# Editing a minibinder against a Lactobacillaceae MerR-type protein

The target is an HTH MerR-type domain-containing protein from Lactobacillaceae, possibly represented here by a single domain.

Target sequence: MTTYKIGEVTKITHLSADTIRFYEKKDLCKIKRDSNGQRIFDENDLEWLYFIQQLKAVKMELNQIKEYGKLKRVGTKTLPQRIDFLYQHQAKLIAQQKNLAEIIKKMEEKIKKTKKKMT

Starting binder sequence: SSVEEQSEGLAKLPSSEDRKFSEDEKKELMKSYKEYYGKKIKEQVKKIKKMAKEVIESGGDEEKAEKLEEYLEELIMLIGRFVDQMLAIINN

All structures here were modeled, and their effects on binding are estimates that no experiment has tested.

## 1. Position 23

The first candidate changed E to R at position 23, in the binder's second helix, where the glutamate lay against target I111. The way I see it, this was a large predicted loss for binding, and the starting design remained the template. The model could not place the binder reliably. Putting a positive charge near target K115 may have been the trouble.

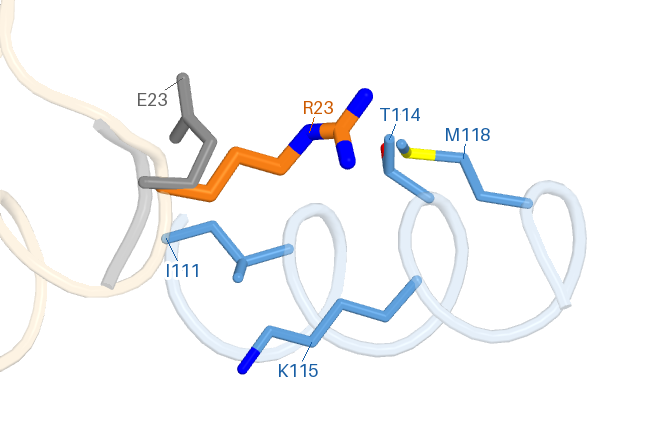
E to R at position 23, overlaid on the template's pose near target I111 and K115, with the old side chain gray, the new one orange and target residues blue. In every panel, a dashed line is a polar contact in that particular model; a bond that most other predictions lack is treated as absent in the text.

## 2. Position 69

Next came E to Q at position 69, in the third helix. The glutamate hydrogen-bonded to target Y68, formed salt bridges with K72 and R82, and leaned on L79. Against the template, this variant lost heavily on predicted affinity and was dropped. No dependable complex emerged. Glutamine keeps the shape but gives up the charge, so I suspect the two basic target residues needed an acid between them.

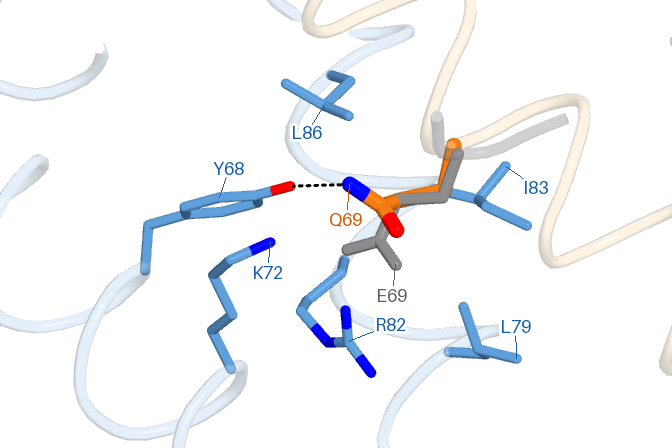
E to Q at position 69, with target Y68, K72, L79 and R82.

## 3. Position 65

The edit was A to S at position 65, a helical turn earlier, where the methyl group rested on target L79. The predicted outcome for engagement of the target was a large loss, and the template stood. The binding mode became uncertain. A hydroxyl is probably costly to bury against leucine, and serine also supports a helix less well than alanine.

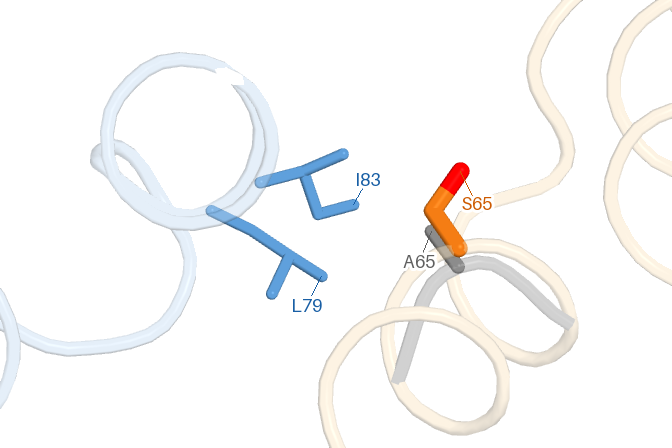
A to S at position 65, overlaid on the template's pose beside target L79 and I83.

## 4. Position 80

This candidate changed G to R at position 80, where the third helix just grazed target V58. As I read the model, this was a large loss for binding, and it went no further. The binder found no convincing placement. A long, positive side chain may have been hard to accommodate there, given the nearby target K59.

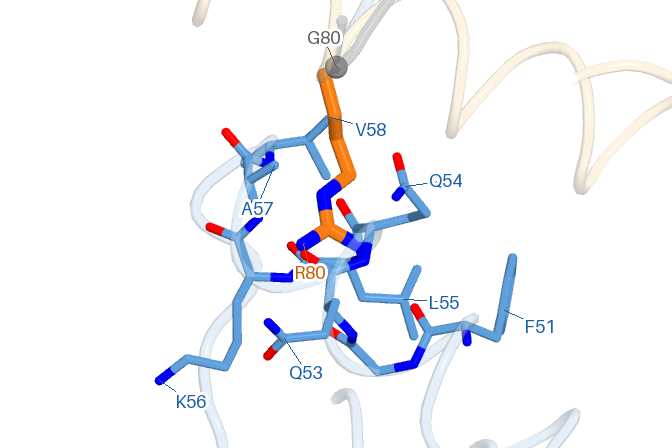
G to R at position 80, overlaid on the template's pose beside target F51 through V58.

## 5. Positions 23 and 24

Two edits came together, E to F at position 23 and D to Q at position 24. The old residues had touched target I111 and formed a salt bridge with K115, respectively. Against the template, the variant lost on predicted affinity and was set aside.

F23 still met target I111, and binder M30 gained target M107, but Q24 held no lasting contact. Removing both acids near target K115 could explain the loss, though the edits cannot be separated.

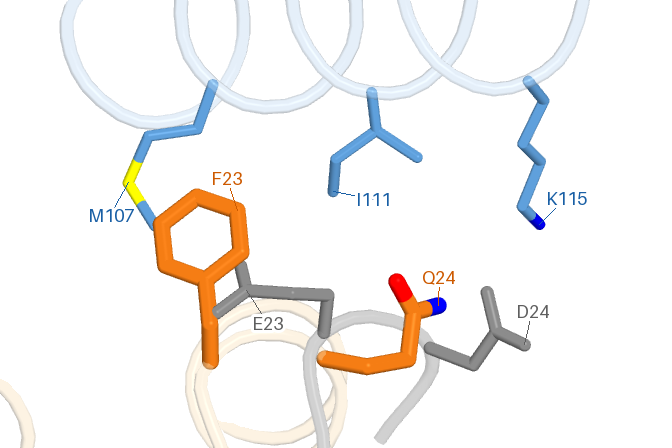
E to F at position 23 and D to Q at position 24, with target M107, I111 and K115.

## 6. Positions 65 and 69

Here A to E at position 65 accompanied E to S at position 69. Both old residues touched target L79, and the glutamate also engaged Y68, K72 and R82. The computed outcome for engagement was a large loss, so neither edit was kept. The complex was too uncertain to interpret. Apparently an acid one turn away could not replace binder E69, and it may also have crowded target L79.

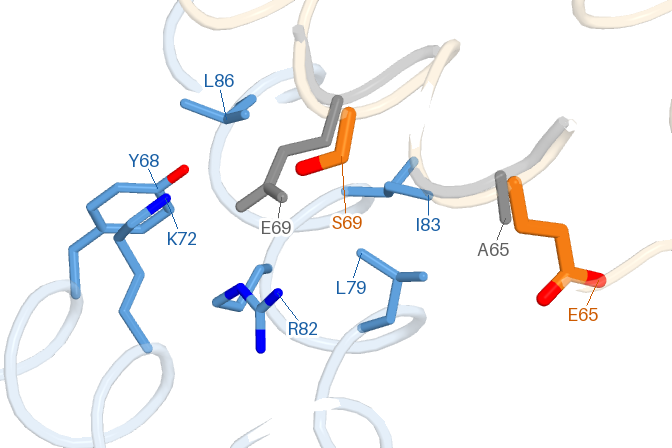
A to E at position 65 and E to S at position 69, overlaid on the template's pose near target Y68, K72, L79 and R82.

## 7. Positions 24 and 83

The edits were D to E at position 24 and V to I at position 83. The aspartate had paired with target K115, while the valine only brushed L100. The way I see it, the pair was a predicted gain for binding, and it became the template.

Binder I83 now lay against target Q96 and Q97, whereas E24 had no persistent partner. The extra carbon at 83 plausibly filled space along the target helix, but neither edit was tried alone.

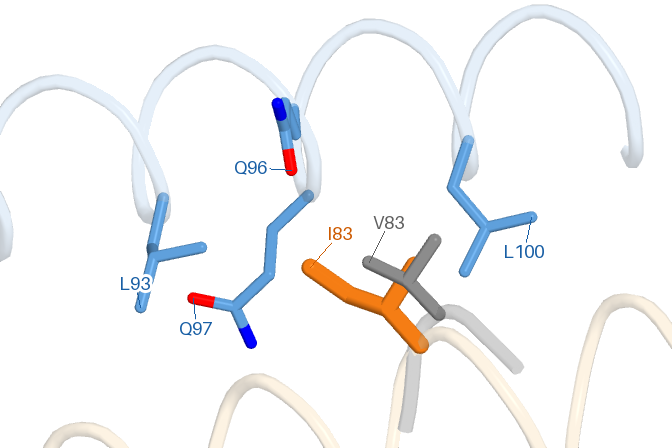
V to I at position 83, with target L93, Q96, Q97 and L100.

## 8. Positions 48 and 62

This candidate combined I to L at position 48, in the second helix, with E to D at position 62, in the third. The isoleucine had skimmed target Y87, and the glutamate had hydrogen-bonded to T76 in a target loop. Against the template, it lost badly on predicted affinity and was discarded.

The binder settled in a different orientation, with L48 against target I83 and D62 out of steady contact. Since the whole arrangement moved, I cannot pin the loss on either edit.

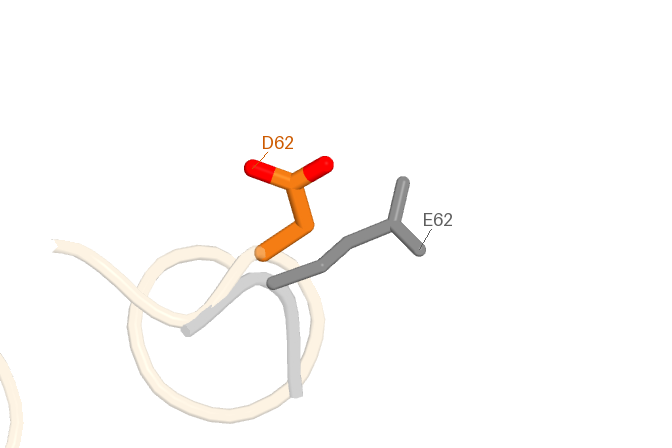
E to D at position 62, with the old binder overlaid on the new pose and no target residue close enough to draw.

## 9. Positions 69 and 79

The edits were E to D at position 69 and I to T at position 79. The glutamate had engaged target Y68, K72, L79, R82 and L86, and the isoleucine had rested on L93. The predicted outcome for engagement was a large loss, leaving the template unchanged.

No trustworthy arrangement was found. Aspartate keeps the charge but may not reach the same partners, while threonine puts a hydroxyl into a nonpolar contact. Either could have been responsible.

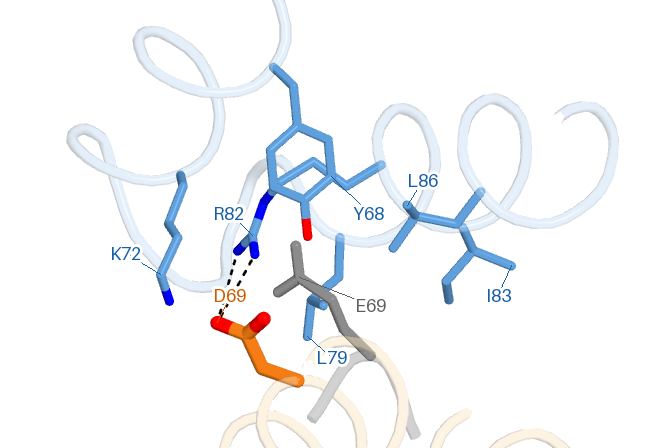
E to D at position 69, with target Y68, K72, R82 and L86.

## 10. Positions 27 and 48

Both edits fell in the second helix, K to L at position 27 and I to E at position 48. The lysine had no consistent target contact, and the isoleucine only grazed target Y87. To my eye, this was a modeled gain for binding, and both edits entered the template.

L27 nestled against target M107, E108 and I111, and E48 hydrogen-bonded to target Y87. Binder E24, K31 and K34 also picked up target I111, E108 and A101, respectively, K31 through a salt bridge. The third helix gave up contacts with target L86, Q90 and Q97. Closer seating of the second helix probably outweighed those losses.

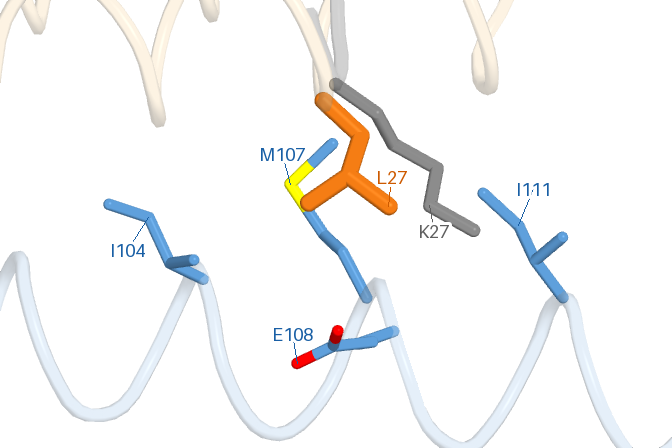
K to L at position 27, with the old binder overlaid on the new pose beside target M107, E108 and I111.

## 11. Positions 24 and 41

Next were E to D at position 24 and I to V at position 41. In this template the glutamate touched target I111 and paired with K115, while the isoleucine skimmed Q97. The variant tied with the template on predicted affinity and was not adopted.

D24 only brushed target I111, V41 lost its contact, and binder K34 left target A101. These were presumably peripheral interactions that contributed little.

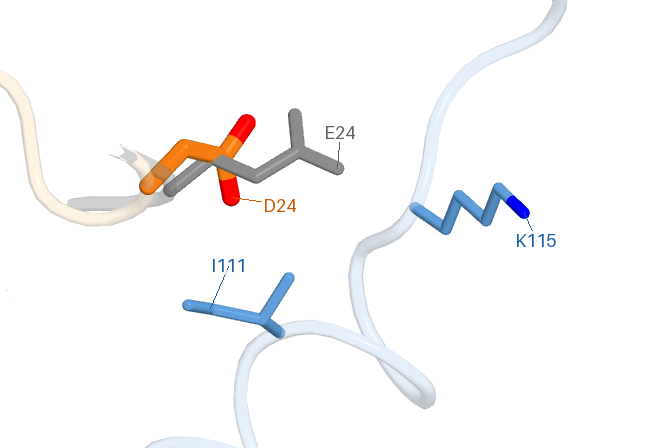
E to D at position 24, with target I111 and K115.

## 12. Positions 24 and 62

This candidate paired E to Q at position 24 with E to L at position 62, replacing the partners of target I111 and K115 and of target T76. The predicted outcome for engagement was essentially no change, and the template stayed.

Q24 made only glancing contacts, and L62 lay against target T76 without a hydrogen bond. Binder K34 and I76 lost target A101 and V58, respectively. Neither the salt bridge nor the hydrogen bond seemed essential in this background.

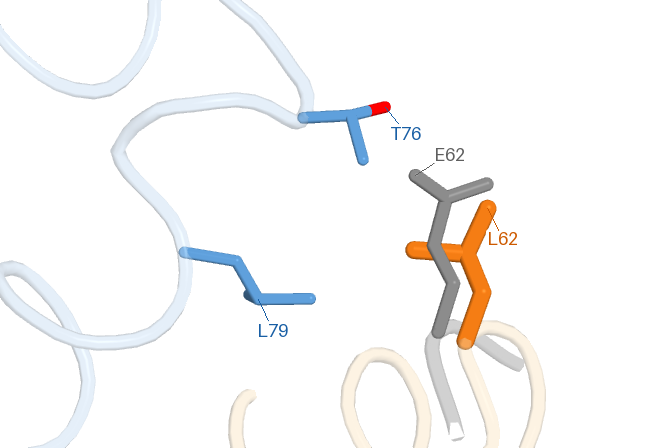
E to L at position 62, with target T76 and L79.

## 13. Positions 72 and 75

The edits, both in the third helix, were L to A at position 72 and L to F at position 75. The first leucine had touched target L86 and Y87, the second just reaching Q90. The way I see it, this was a predicted non-event for binding, and neither edit was retained.

A72 kept only target L86, but F75 covered Q90 and I94, and binder I79 gained target I94 and Q97. Binder E48 moved its hydrogen bond from target Y87 to Q90, and K34 lost target A101. The larger ring may have offset the smaller side chain.

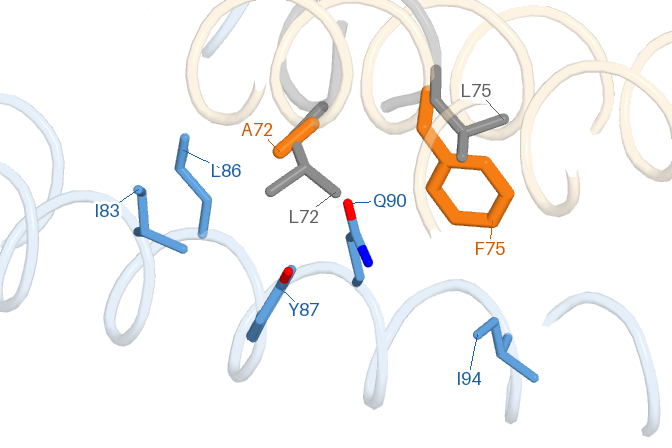
L to A at position 72 and L to F at position 75, with target L86, Y87, Q90 and I94.

## 14. Positions 45 and 62

Here V to R at position 45 came with E to R at position 62. The valine, in the second helix, had grazed target Q90, and the glutamate had hydrogen-bonded to T76. Against the template, the variant tied on computed affinity and was left behind.

R45 brushed target I94, R62 still rested on T76, and binder K34 lost target A101. Both sites were probably exposed enough to leave an arginine's charge in water.

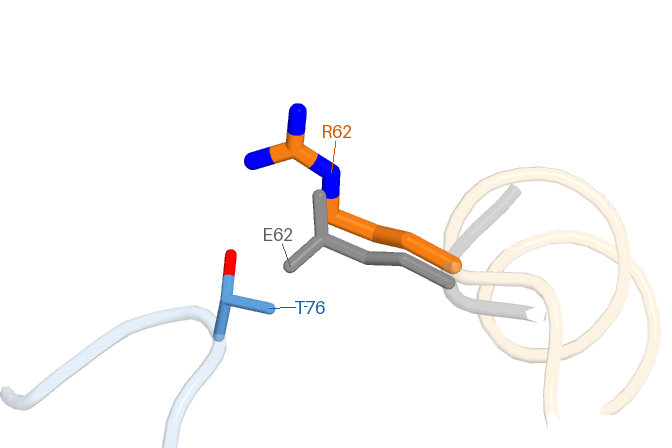
E to R at position 62, with target T76.

## 15. Positions 72 and 80

The edits were L to V at position 72, which touched target L86 and Y87, and G to E at position 80, which lay just within reach of V58 and L93. The modeled outcome for engagement was no real change, so the template held.

V72 kept both partners, while E80 hydrogen-bonded to target H89 and leaned on L93. Among other shifts, binder E48 traded target Y87 for Q90 and E62 lost its packing against target T76. Position 80 evidently had room for a side chain in this template, so arginine's earlier loss may have reflected its charge or greater length.

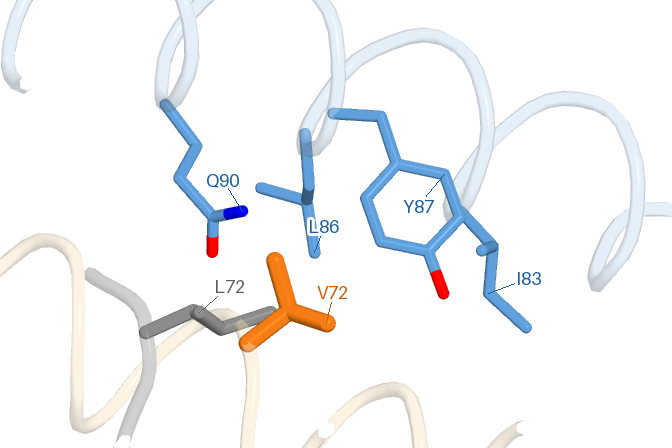
L to V at position 72, with target I83, L86, Y87 and Q90.

## 16. Positions 24 and 73

This candidate reversed two charges, E to K at position 24 and E to K at position 73. Binder E24 had engaged target I111 and K115, while E73 had touched target F51 and L86, hydrogen-bonded to Y68 and paired with K72. As I read the prediction, this was a non-event for binding, and it was not carried forward.

K24 merely grazed target I111. K73 kept F51 and L86 but sat near the like charge of target K72, which also lost its salt bridge to binder E69. The contacts do not readily explain the tie, though the aliphatic stem at 73 may matter more than its tip.

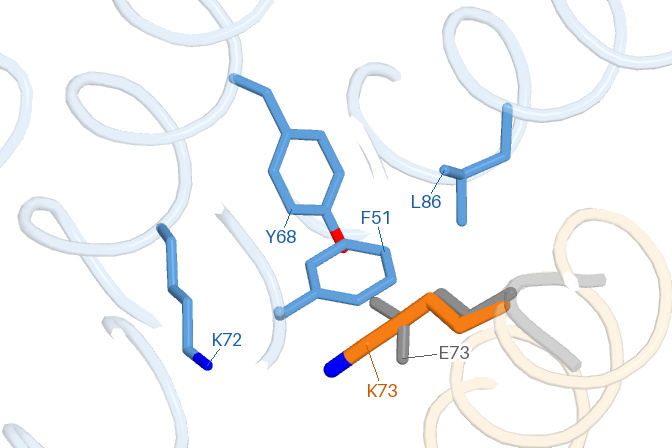
E to K at position 73, with target F51, Y68, K72 and L86.

## 17. Positions 27 and 62

The edits were L to K at position 27, restoring the starting residue, and E to I at position 62. The leucine had met target M107, E108 and I111, and the glutamate had bonded to T76. Against the template, the variant tied on predicted affinity, and L27 and E62 stayed.

K27 made no lasting contact, and binder E24, K31 and K34 lost the contacts gained in candidate 10. I62 rested on target T76, while binder L87 and I90 gained target L100 and M107, respectively. These may have compensated, but the tie cautions against crediting L27 alone for the earlier gain.

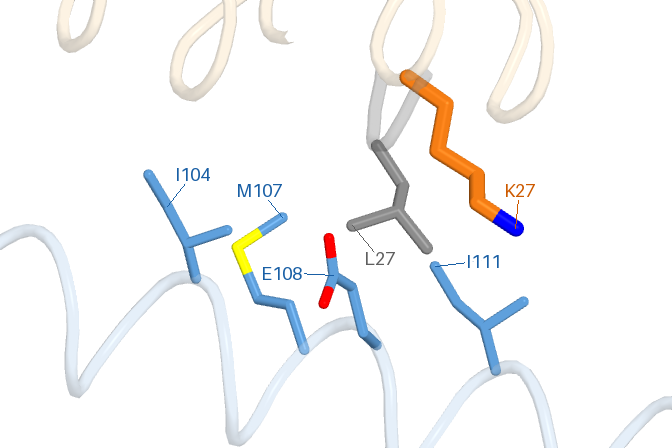
L to K at position 27, with target I104, M107, E108 and I111.

## 18. Position 77

The single edit was M to I at position 77, in the third helix, where methionine touched target F51, Q54 and V58. The predicted outcome for engagement was an improvement, and this became the template.

I77 kept target F51 and Q54 and reached L55 in place of V58, which also lost contact with binder I76. A compact, branched side chain probably fitted this largely nonpolar patch better, with less flexibility to surrender on binding.

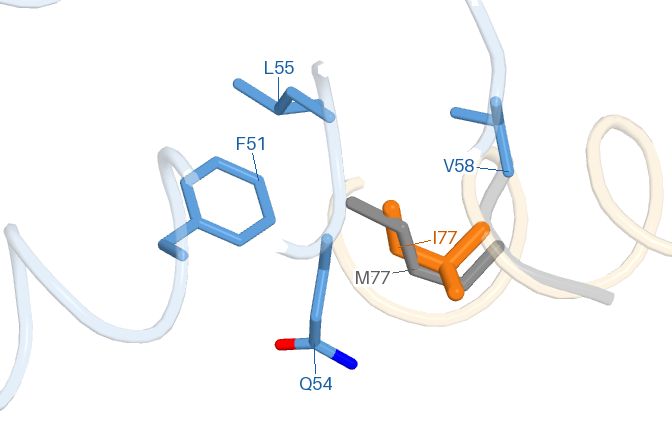
M to I at position 77, with target F51, Q54, L55 and V58.

## 19. Position 72

This candidate changed L to M at position 72, where leucine lay against target L86 and Y87. The way I see it, the edit was a predicted non-event for binding, and the leucine stayed. M72 added target I83 to those contacts, while binder E48 again switched from target Y87 to Q90. The site seemed to accept nonpolar side chains of several sizes.

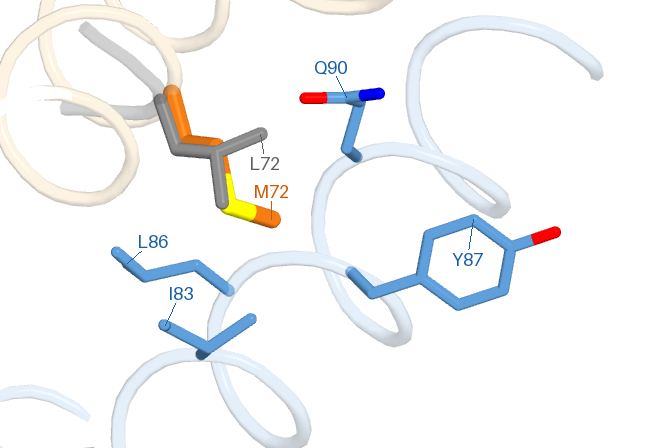
L to M at position 72, with target I83, L86, Y87 and Q90.

## The best design

Candidate 18 was the best overall, with a confidently modeled interface and far better predicted binding than the start. It carried D to E at position 24, K to L at position 27, I to E at position 48, M to I at position 77 and V to I at position 83.

Final binder sequence: SSVEEQSEGLAKLPSSEDRKFSEEEKLELMKSYKEYYGKKIKEQVKKEKKMAKEVIESGGDEEKAEKLEEYLEELIILIGRFIDQMLAIINN

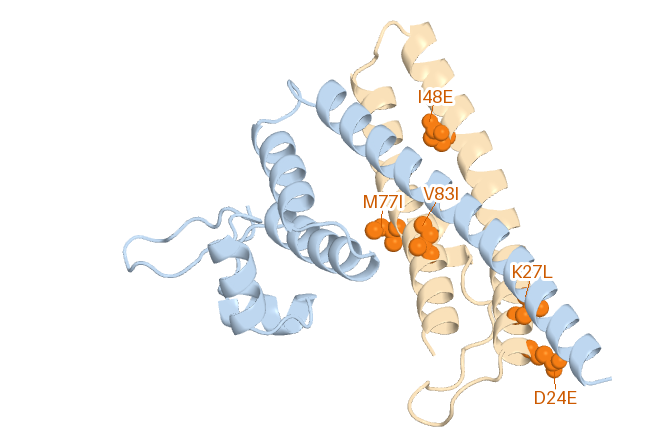
The whole final complex, with the target pale blue, the binder pale orange and the side chains that differ from the start as orange spheres.

## What this target wants

The predictions favor a mostly nonpolar third helix laid along the target, anchored by glutamate at binder position 69 facing target Y68, K72 and R82. Beside it, they favor alanine at 65 against target L79. Further along, they favor isoleucine at 77 against target F51, Q54 and L55, the one edit that gave a gain in isolation. Binder I76, I79, I83 and M86 extended the nonpolar surface over target L86, L93, L100 and I104.

On the second helix, the predictions favor keeping glutamate at 23, and pairing leucine at 27, against target M107 and I111, with glutamate at 48, which could hydrogen-bond to target Y87 or Q90. Binder positions 24, 62, 72 and 73 tolerated substitution in the later templates, mostly in paired edits.

The modeled losses argue against neutralizing or shortening binder E69, putting a polar side chain at 65, or placing arginine at 23 or 80. They also argue against combining leucine at 48 with aspartate at 62, and leave threonine at 79 under suspicion.